# A nanobody at the strand edge of an RNase P protein

An arginine on a target helix sits in mixed company, with a binder phenylalanine against it and a positively charged binder side chain close by. The target is the protein component of ribonuclease P from Alphaproteobacteria, and the binder is a nanobody.

Target sequence: MPQRADFLRLQASGRKQVTPGFILQVAARPSDIPAGRQPRVGFTVTKKIGNAVIRNRVRRRLRSLAREILVPSARIDLDYVLIGRHDAVRRDYASMADDLRRALHRLKVQEPAGAT

Starting nanobody: QVQLQESGGGLVQPGGSLRLSCTASESISLGYRTGWYRQISGKERELVARIRPDGGRTDYSDSVKGRFTITRDNTKNTVYLQMNSLKRGDTAVYYCNAITDSPDFFILIWGQGTQVTVSS

The two are predicted to dock like this:
């Protein structure tokens, strides 16, 4: 199970992209962890976003984005975090998906297209 | 730690069928969404099919609906992809995937892949 310390390390990495609905943060996995073939995607939604109902809605929307956009392209040597922002409650899902694709591209943290 | 092993790939003629298998090294009956992705040469990896941990809900990409069927046998820790009416455009490396079903994080587990080639 990922630890809170792993997510704090991600926040400290400086590799991030801010979008209206979320912040994408990315960090390399520590070299002393042998499970480099298991990238992790975390979700953080703080209490300043809203009450529990609103936070759960944001979390569900971020999880859906990750399943659709991140899972196919996540690199095995990286960890990712999506940090919710208030706009994720209502922002058009297709716009959030485009935001995530663009953020991944700008950070150059996607698995490359198939070799050969 | 969970490991996934794919099998069943190979060479097949257009219109033919193959069944891919993905066996997990540990029980995946609880908390894992499982599925198949493929990577066509020169393209990004794309979803083919996925199935919820309870086996009830399945999703398919539009390109395979009606031709491919994903099933799950929790007693064997195995997920299957039955591929019928294969086309040349289905040629790809097929990857088995498992994702923990946790609200706070995903752990992504990938198999090594198995080649499917549709050629006459």

Numbering is sequential along each chain, not by an antibody scheme. That arginine is target R67. Nearby, the binder's CDR3 loop pairs backbone to backbone with target P39, V41 and F43, along a strand edge. All structures and binding outcomes here are computed, not measured. Each mutant is compared with the parent sequence, the best binder so far.

## CDR3 along the strand edge

Q: Binder P103 grazes target F43, R59 and R63, while L108 rests on target P39 and V71. What would you anticipate from P103E with L108N?

A: A large predicted decline, with no reliable placement. Asparagine may be too polar for that nonpolar patch, though P103E could share the blame.

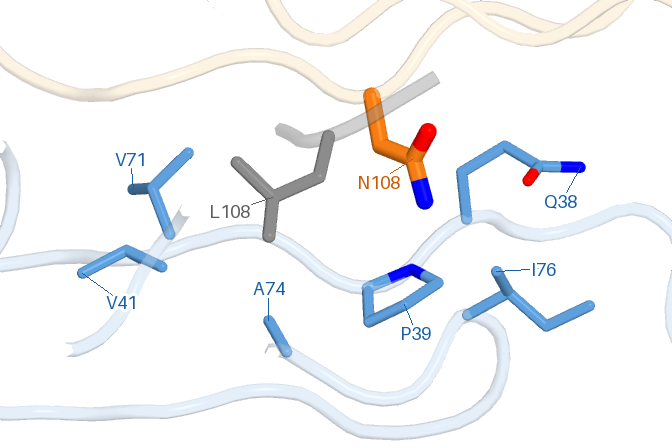
L108N is shown with the old side chain gray, the new one orange, and target residues including P39 and V71 blue. Only one of the repeated predictions is pictured each time, with dashes for its possible hydrogen bonds; the text goes by what most predictions agree on, which may be fewer bonds.

Q: Binder I99 and L108 touch target V71, D104 pairs with target F43, and F106 nestles among target V41, F43, R63, A66 and R67. Would a mutant with I99S, D104G, F106A and L108D be preferred?

A: No, the parent sequence is predicted to bind far better. The mutant has no dependable pose, plausibly because so much nonpolar surface disappears.

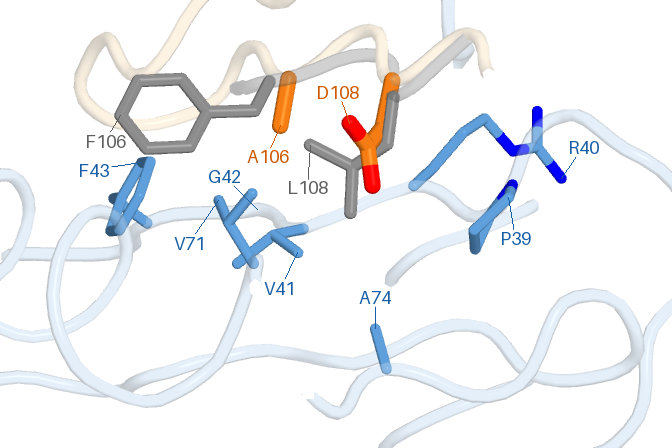
F106A and L108D are laid onto the earlier pose, near target V41, F43 and V71.

Q: Is F106A alone, removing the ring between the target's strand and helix, an upgrade?

A: No, a large predicted downgrade. No convincing complex forms, suggesting that the ring anchors the loop in a way backbone pairing alone cannot.

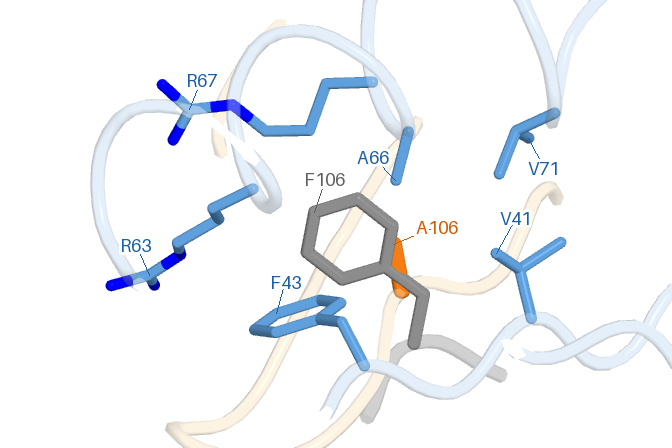
F106A appears among target V41, F43, A66 and R67.

Q: Binder D104 hydrogen-bonds to target F43, backbone to backbone. Is D104Y likely to harm binding?

A: No, it is predicted to be neutral, and is not kept. Tyrosine retains the bond and leans on target R59, while binder F106 adds contact with target V71. A backbone interaction probably leaves some freedom of side chain.

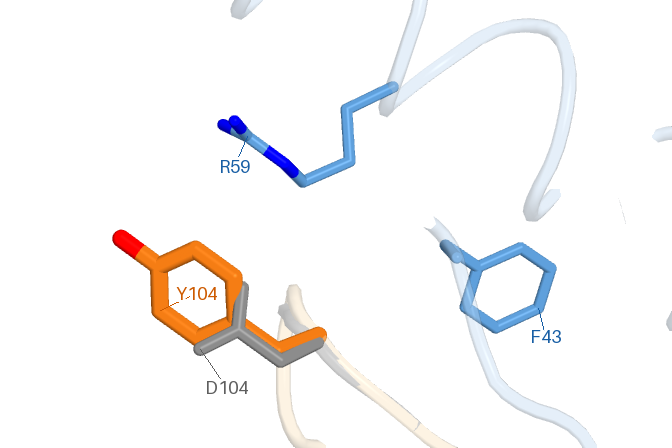
D104Y sits beside target F43 and R59.

Q: Binder N97 only brushes target V71. What would you expect from N97F together with D104V, opposite target F43?

A: A steep predicted decline, leaving the pose uncertain. Phenylalanine might crowd the loop's base, or branched valine might distort the loop; this mutant cannot separate the two.

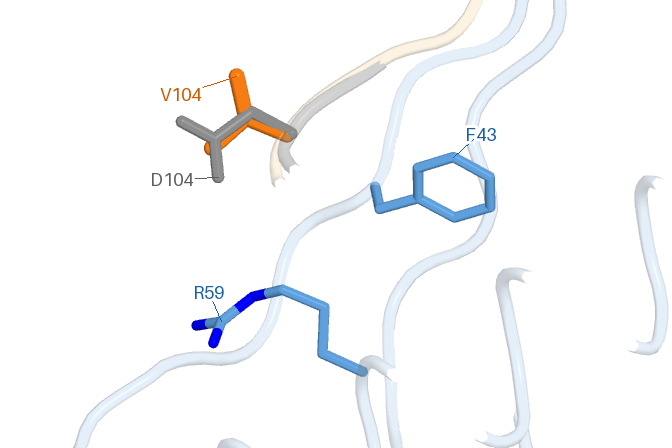
D104V is shown with target F43 and R59.

Q: Binder P103 lies lightly against target R59 and R63, and F106 fills the neighboring pocket. Would P103S with F106Y be preferred?

A: No, the prediction strongly favors the parent sequence and cannot place the mutant reliably. Tyrosine's hydroxyl may fit the pocket poorly, or losing proline may loosen the loop.

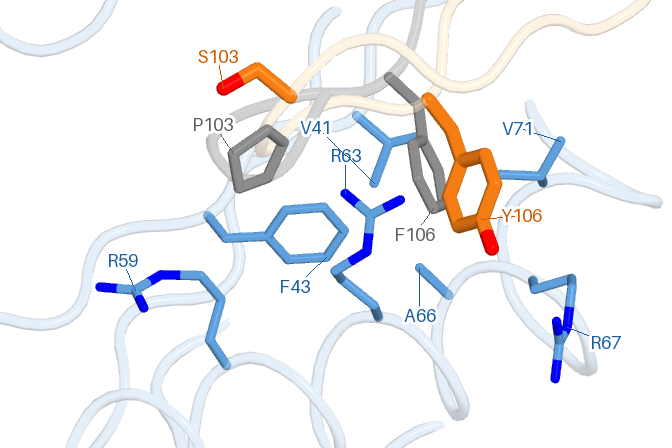
F106Y and P103S appear near target F43, R59, R63 and A66.

## The pocket and its rim

Q: Binder R52, in CDR2, has no lasting target contact, P103 has only faint ones, F106 occupies the pocket, and I107 touches target Q38. Is combining R52S, P103S, F106D and I107R an upgrade?

A: No, a severe predicted downgrade, without a trustworthy pose. Losing the ring is the likeliest cause, given the F106A result.

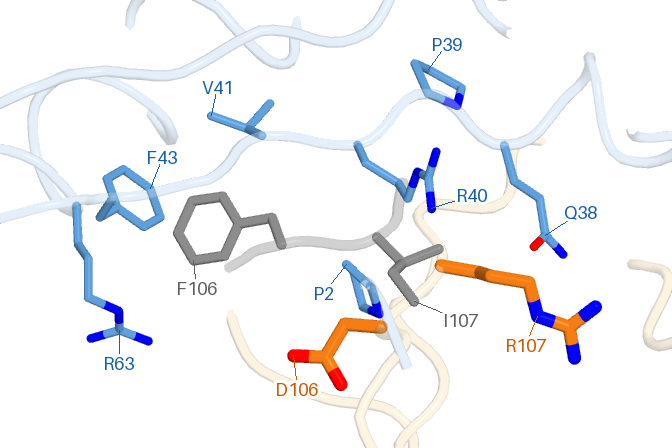
F106D and I107R are laid onto the earlier pose, near target Q38, V41 and F43.

Q: Binder R50 skims target R67, D101 forms a salt bridge with target R63, and D104 and I107 meet target F43 and Q38. Are R50K, D101K, D104G and I107F together likely to be harmful?

A: Yes, very harmful in the prediction, which finds no clear docking arrangement. Lysine at 101 could turn attraction to target R63 into repulsion, although the other replacements may contribute.

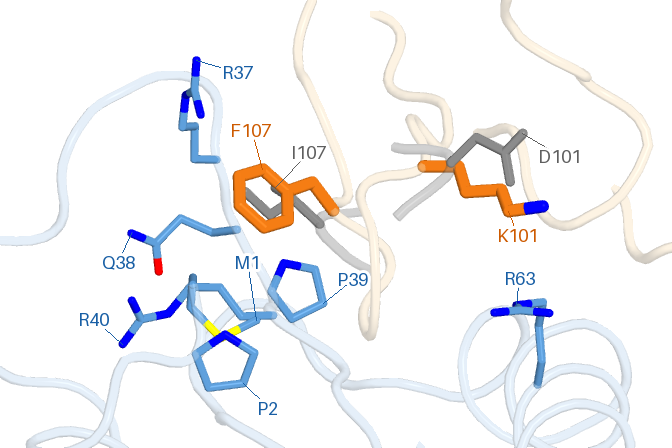
I107F and D101K are shown with target residues including Q38 and R63.

Q: Binder F105 lies on target M1 and P2, and L108 on target P39 and V71. What do you anticipate from F105Y with L108G?

A: A large predicted decline, with the complex unresolved. Glycine offers no side chain to cover the patch and may slacken the backbone; tyrosine's share is unknown.

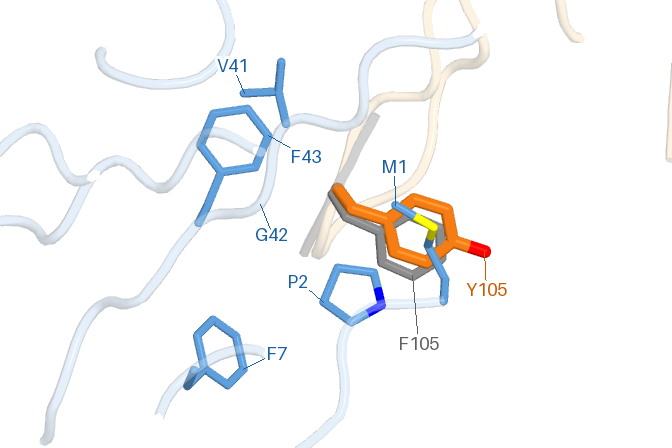
F105Y appears near target M1, P2 and F7.

Q: Binder S102 has a backbone hydrogen bond with target R63, and F105 covers the target's N-terminus. Would S102Q with F105I be preferred?

A: No, the parent sequence is expected to bind far better. The mutant lacks a credible pose, and the contacts do not explain why.

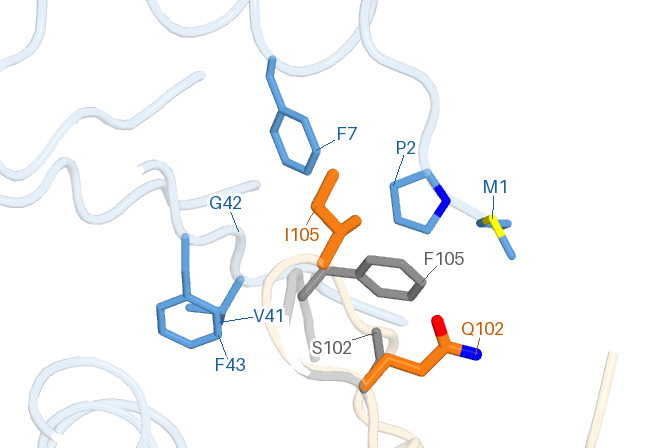
F105I and S102Q are laid onto the earlier pose, near target M1, P2 and F43.

Q: Binder F106 touches target R63 and R67 as well as nonpolar residues. Is F106D alone an upgrade?

A: No, a major predicted downgrade, with no secure placement. Despite its flanking arginines, the pocket apparently needs nonpolar bulk, and burying a carboxylate means stripping away its water.

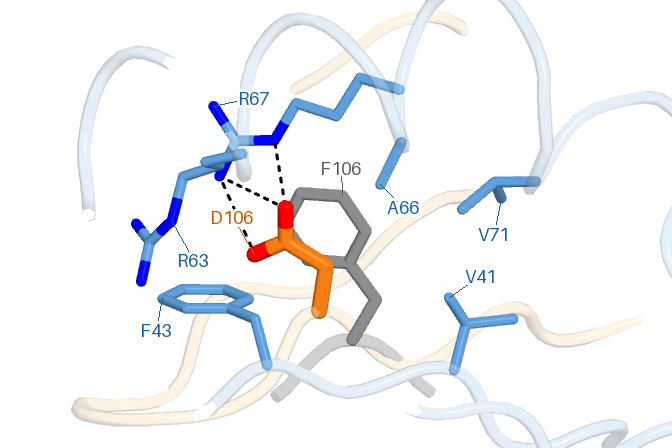
F106D sits among target V41, F43, R63 and R67.

## The helix arginines and the nonpolar patch

Q: Binder D101 and S102 bond to target R63, P103 grazes it, and L108 covers target P39 and V71. Are D101E, S102D, P103S and L108F together likely to be harmful?

A: Yes, predicted binding is worse. Yet E101 bridges to both target R63 and R67, F108 additionally reaches target V41 and A74, and positions 102 and 103 keep their contacts. Crowding or a looser loop might outweigh the gains.

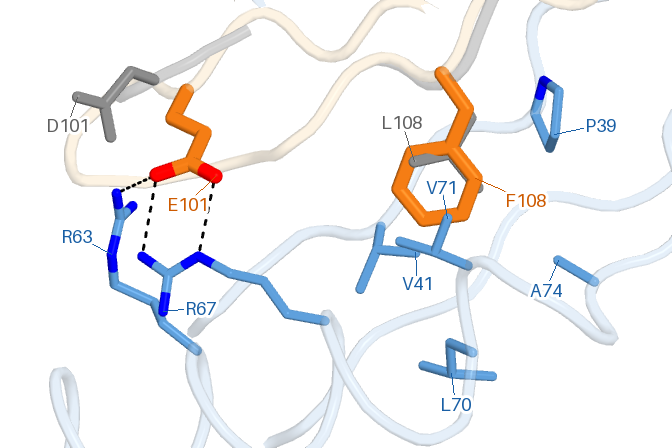
L108F and D101E appear with target V41, R63, R67 and V71.

Q: Binder P103 makes little contact with target R59, while L108 sits on the nonpolar patch. What would you anticipate from P103Y with L108I?

A: A predicted improvement, and this mutant becomes the parent sequence. Y103 lies against target R59, hydrogen-bonds to target N56 and R59, and adds backbone hydrogen bonds with target R59 and R63. I108 preserves leucine's contacts. Either tyrosine's new bonds or isoleucine's preference for extended backbones could be responsible.

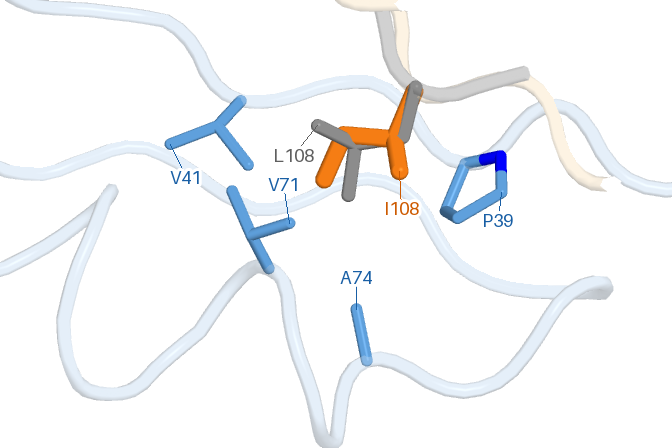
L108I is shown beside target P39, V41, V71 and A74.

Q: Binder R50 scarcely meets target R67, and I108 pairs with target P39 while touching target V71. Would R50F with I108W be preferred?

A: No, the parent sequence is predicted to bind far better. The binder shifts: W108 moves onto target R40, V41 and A74, losing its backbone bond, and F50 meets target A113 and G114. Framework contacts with target Q38 and P72 are also lost. Tryptophan may be too large to preserve the pairing, though R50F could also drive the shift.

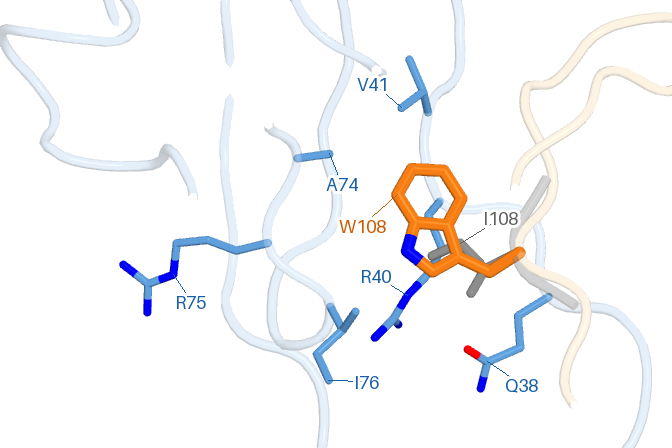
I108W appears near target R40, V41 and A74, with the old binder laid onto the new pose.

Q: Binder D101 pairs its charge with target R63. Is D101E alone an upgrade?

A: Yes, a predicted upgrade, and it is carried forward. Glutamate forms salt bridges with target R63 and R67 and rests against the latter, probably thanks to its extra methylene. A helpful replacement can thus hide in a losing combination, as this one does earlier.

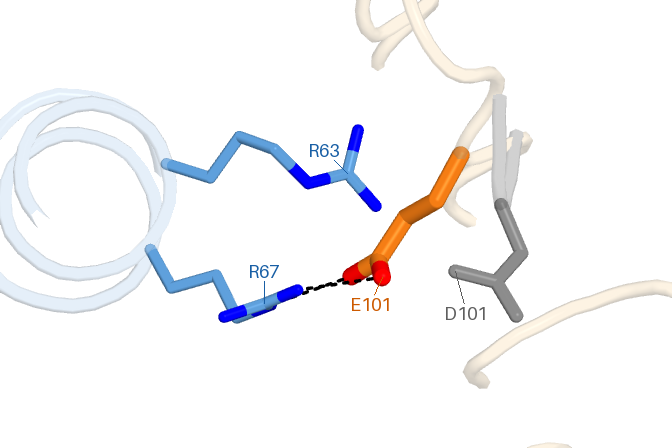
D101E is shown with target R63 and R67.

Q: Binder Y103 hydrogen-bonds to target R59, and D104 now forms a salt bridge with it. Is Y103P with D104E likely to be harmful?

A: No, the prediction is about even, and the parent sequence stays. Proline makes only glancing contact, while E104 keeps the backbone bond to target F43 without the salt bridge. Those bonds to target R59 seem dispensable, unless the replacements offset each other.

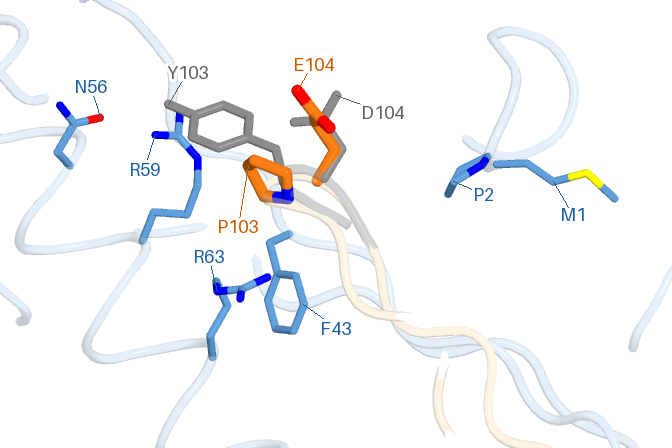
D104E and Y103P appear near target F43, N56 and R59.

Q: Binder L30, in CDR1, has no consistent target contact; I99 touches target V71, D104 meets target F43 and R59, and F105 covers target M1 and P2. What would you expect from L30I, I99V, D104E and F105L?

A: A predicted improvement, and all four are kept. V99 and L105 preserve the packing, E104 retains only the backbone bond, and I30 stays uninvolved. Elsewhere, binder R50 settles against target R67 and forms a salt bridge with target E68, while binder E101 loses its bridge to target R63. A subtle reseating may explain the gain, but no single replacement can claim it.

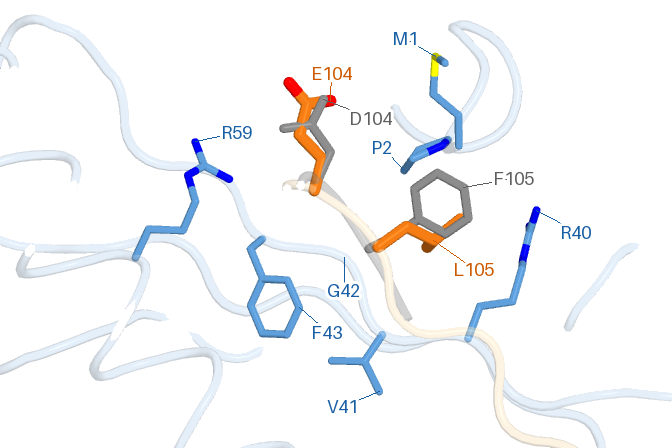
D104E and F105L are shown with target M1, P2, F43 and R59.

Q: Binder N97 brushes target V71, and I108 rests on target P39 and V71. Would N97V with I108F be preferred?

A: No, the parent sequence is predicted to bind better. V97 still makes little contact, and F108 adds target V41, L70 and A74, but binder R50 loses its hold on target R67 and E68. Extra bulk here may unsettle contacts elsewhere.

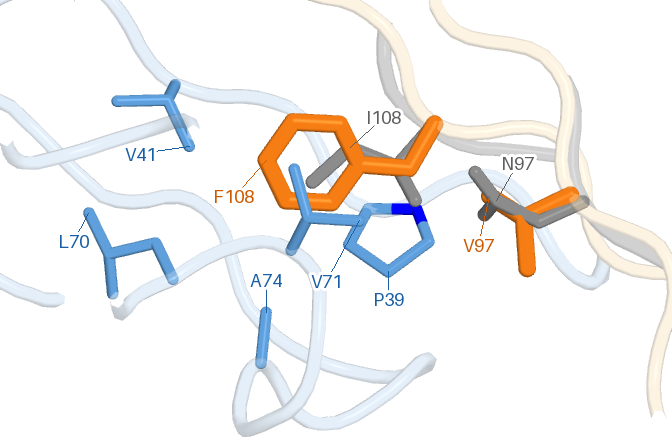
I108F and N97V appear near target P39, L70, V71 and A74.

## The whole interface

The best design carries L30I, I99V, D101E, P103Y, D104E, F105L and L108I. It is predicted to bind far better than the start, with a confidently modelled interface.

Final nanobody: QVQLQESGGGLVQPGGSLRLSCTASESISIGYRTGWYRQISGKERELVARIRPDGGRTDYSDSVKGRFTITRDNTKNTVYLQMNSLKRGDTAVYYCNAVTESYELFIIIWGQGTQVTVSS

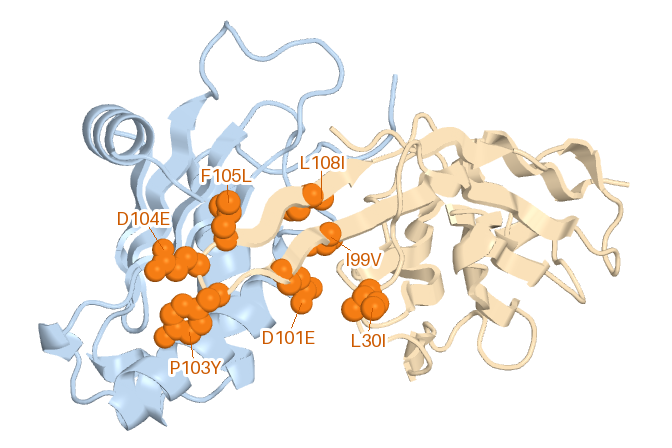
The final complex shows the target in pale blue and the binder in pale orange, with changed side chains as orange spheres.

The predictions favor a CDR3 whose positions 104, 106 and 108 pair with the backbone of target F43, V41 and P39. Phenylalanine suits 106, where alanine or aspartate alone is enough to lose the modelled pose. Glutamate suits 101, reaching target R67, and the best design also pairs binder R50 with target E68.

Medium aliphatic side chains at 99 and 108 cover target V71, while leucine or phenylalanine at 105 covers the target's N-terminus. Position 104 accepts aspartate, glutamate or tyrosine, and 103 accepts tyrosine or proline. On evidence from combined replacements only, the predictions argue against positive charge at 101 and against glycine, polar residues or aromatic rings at 108, even when a ring touches more of the target.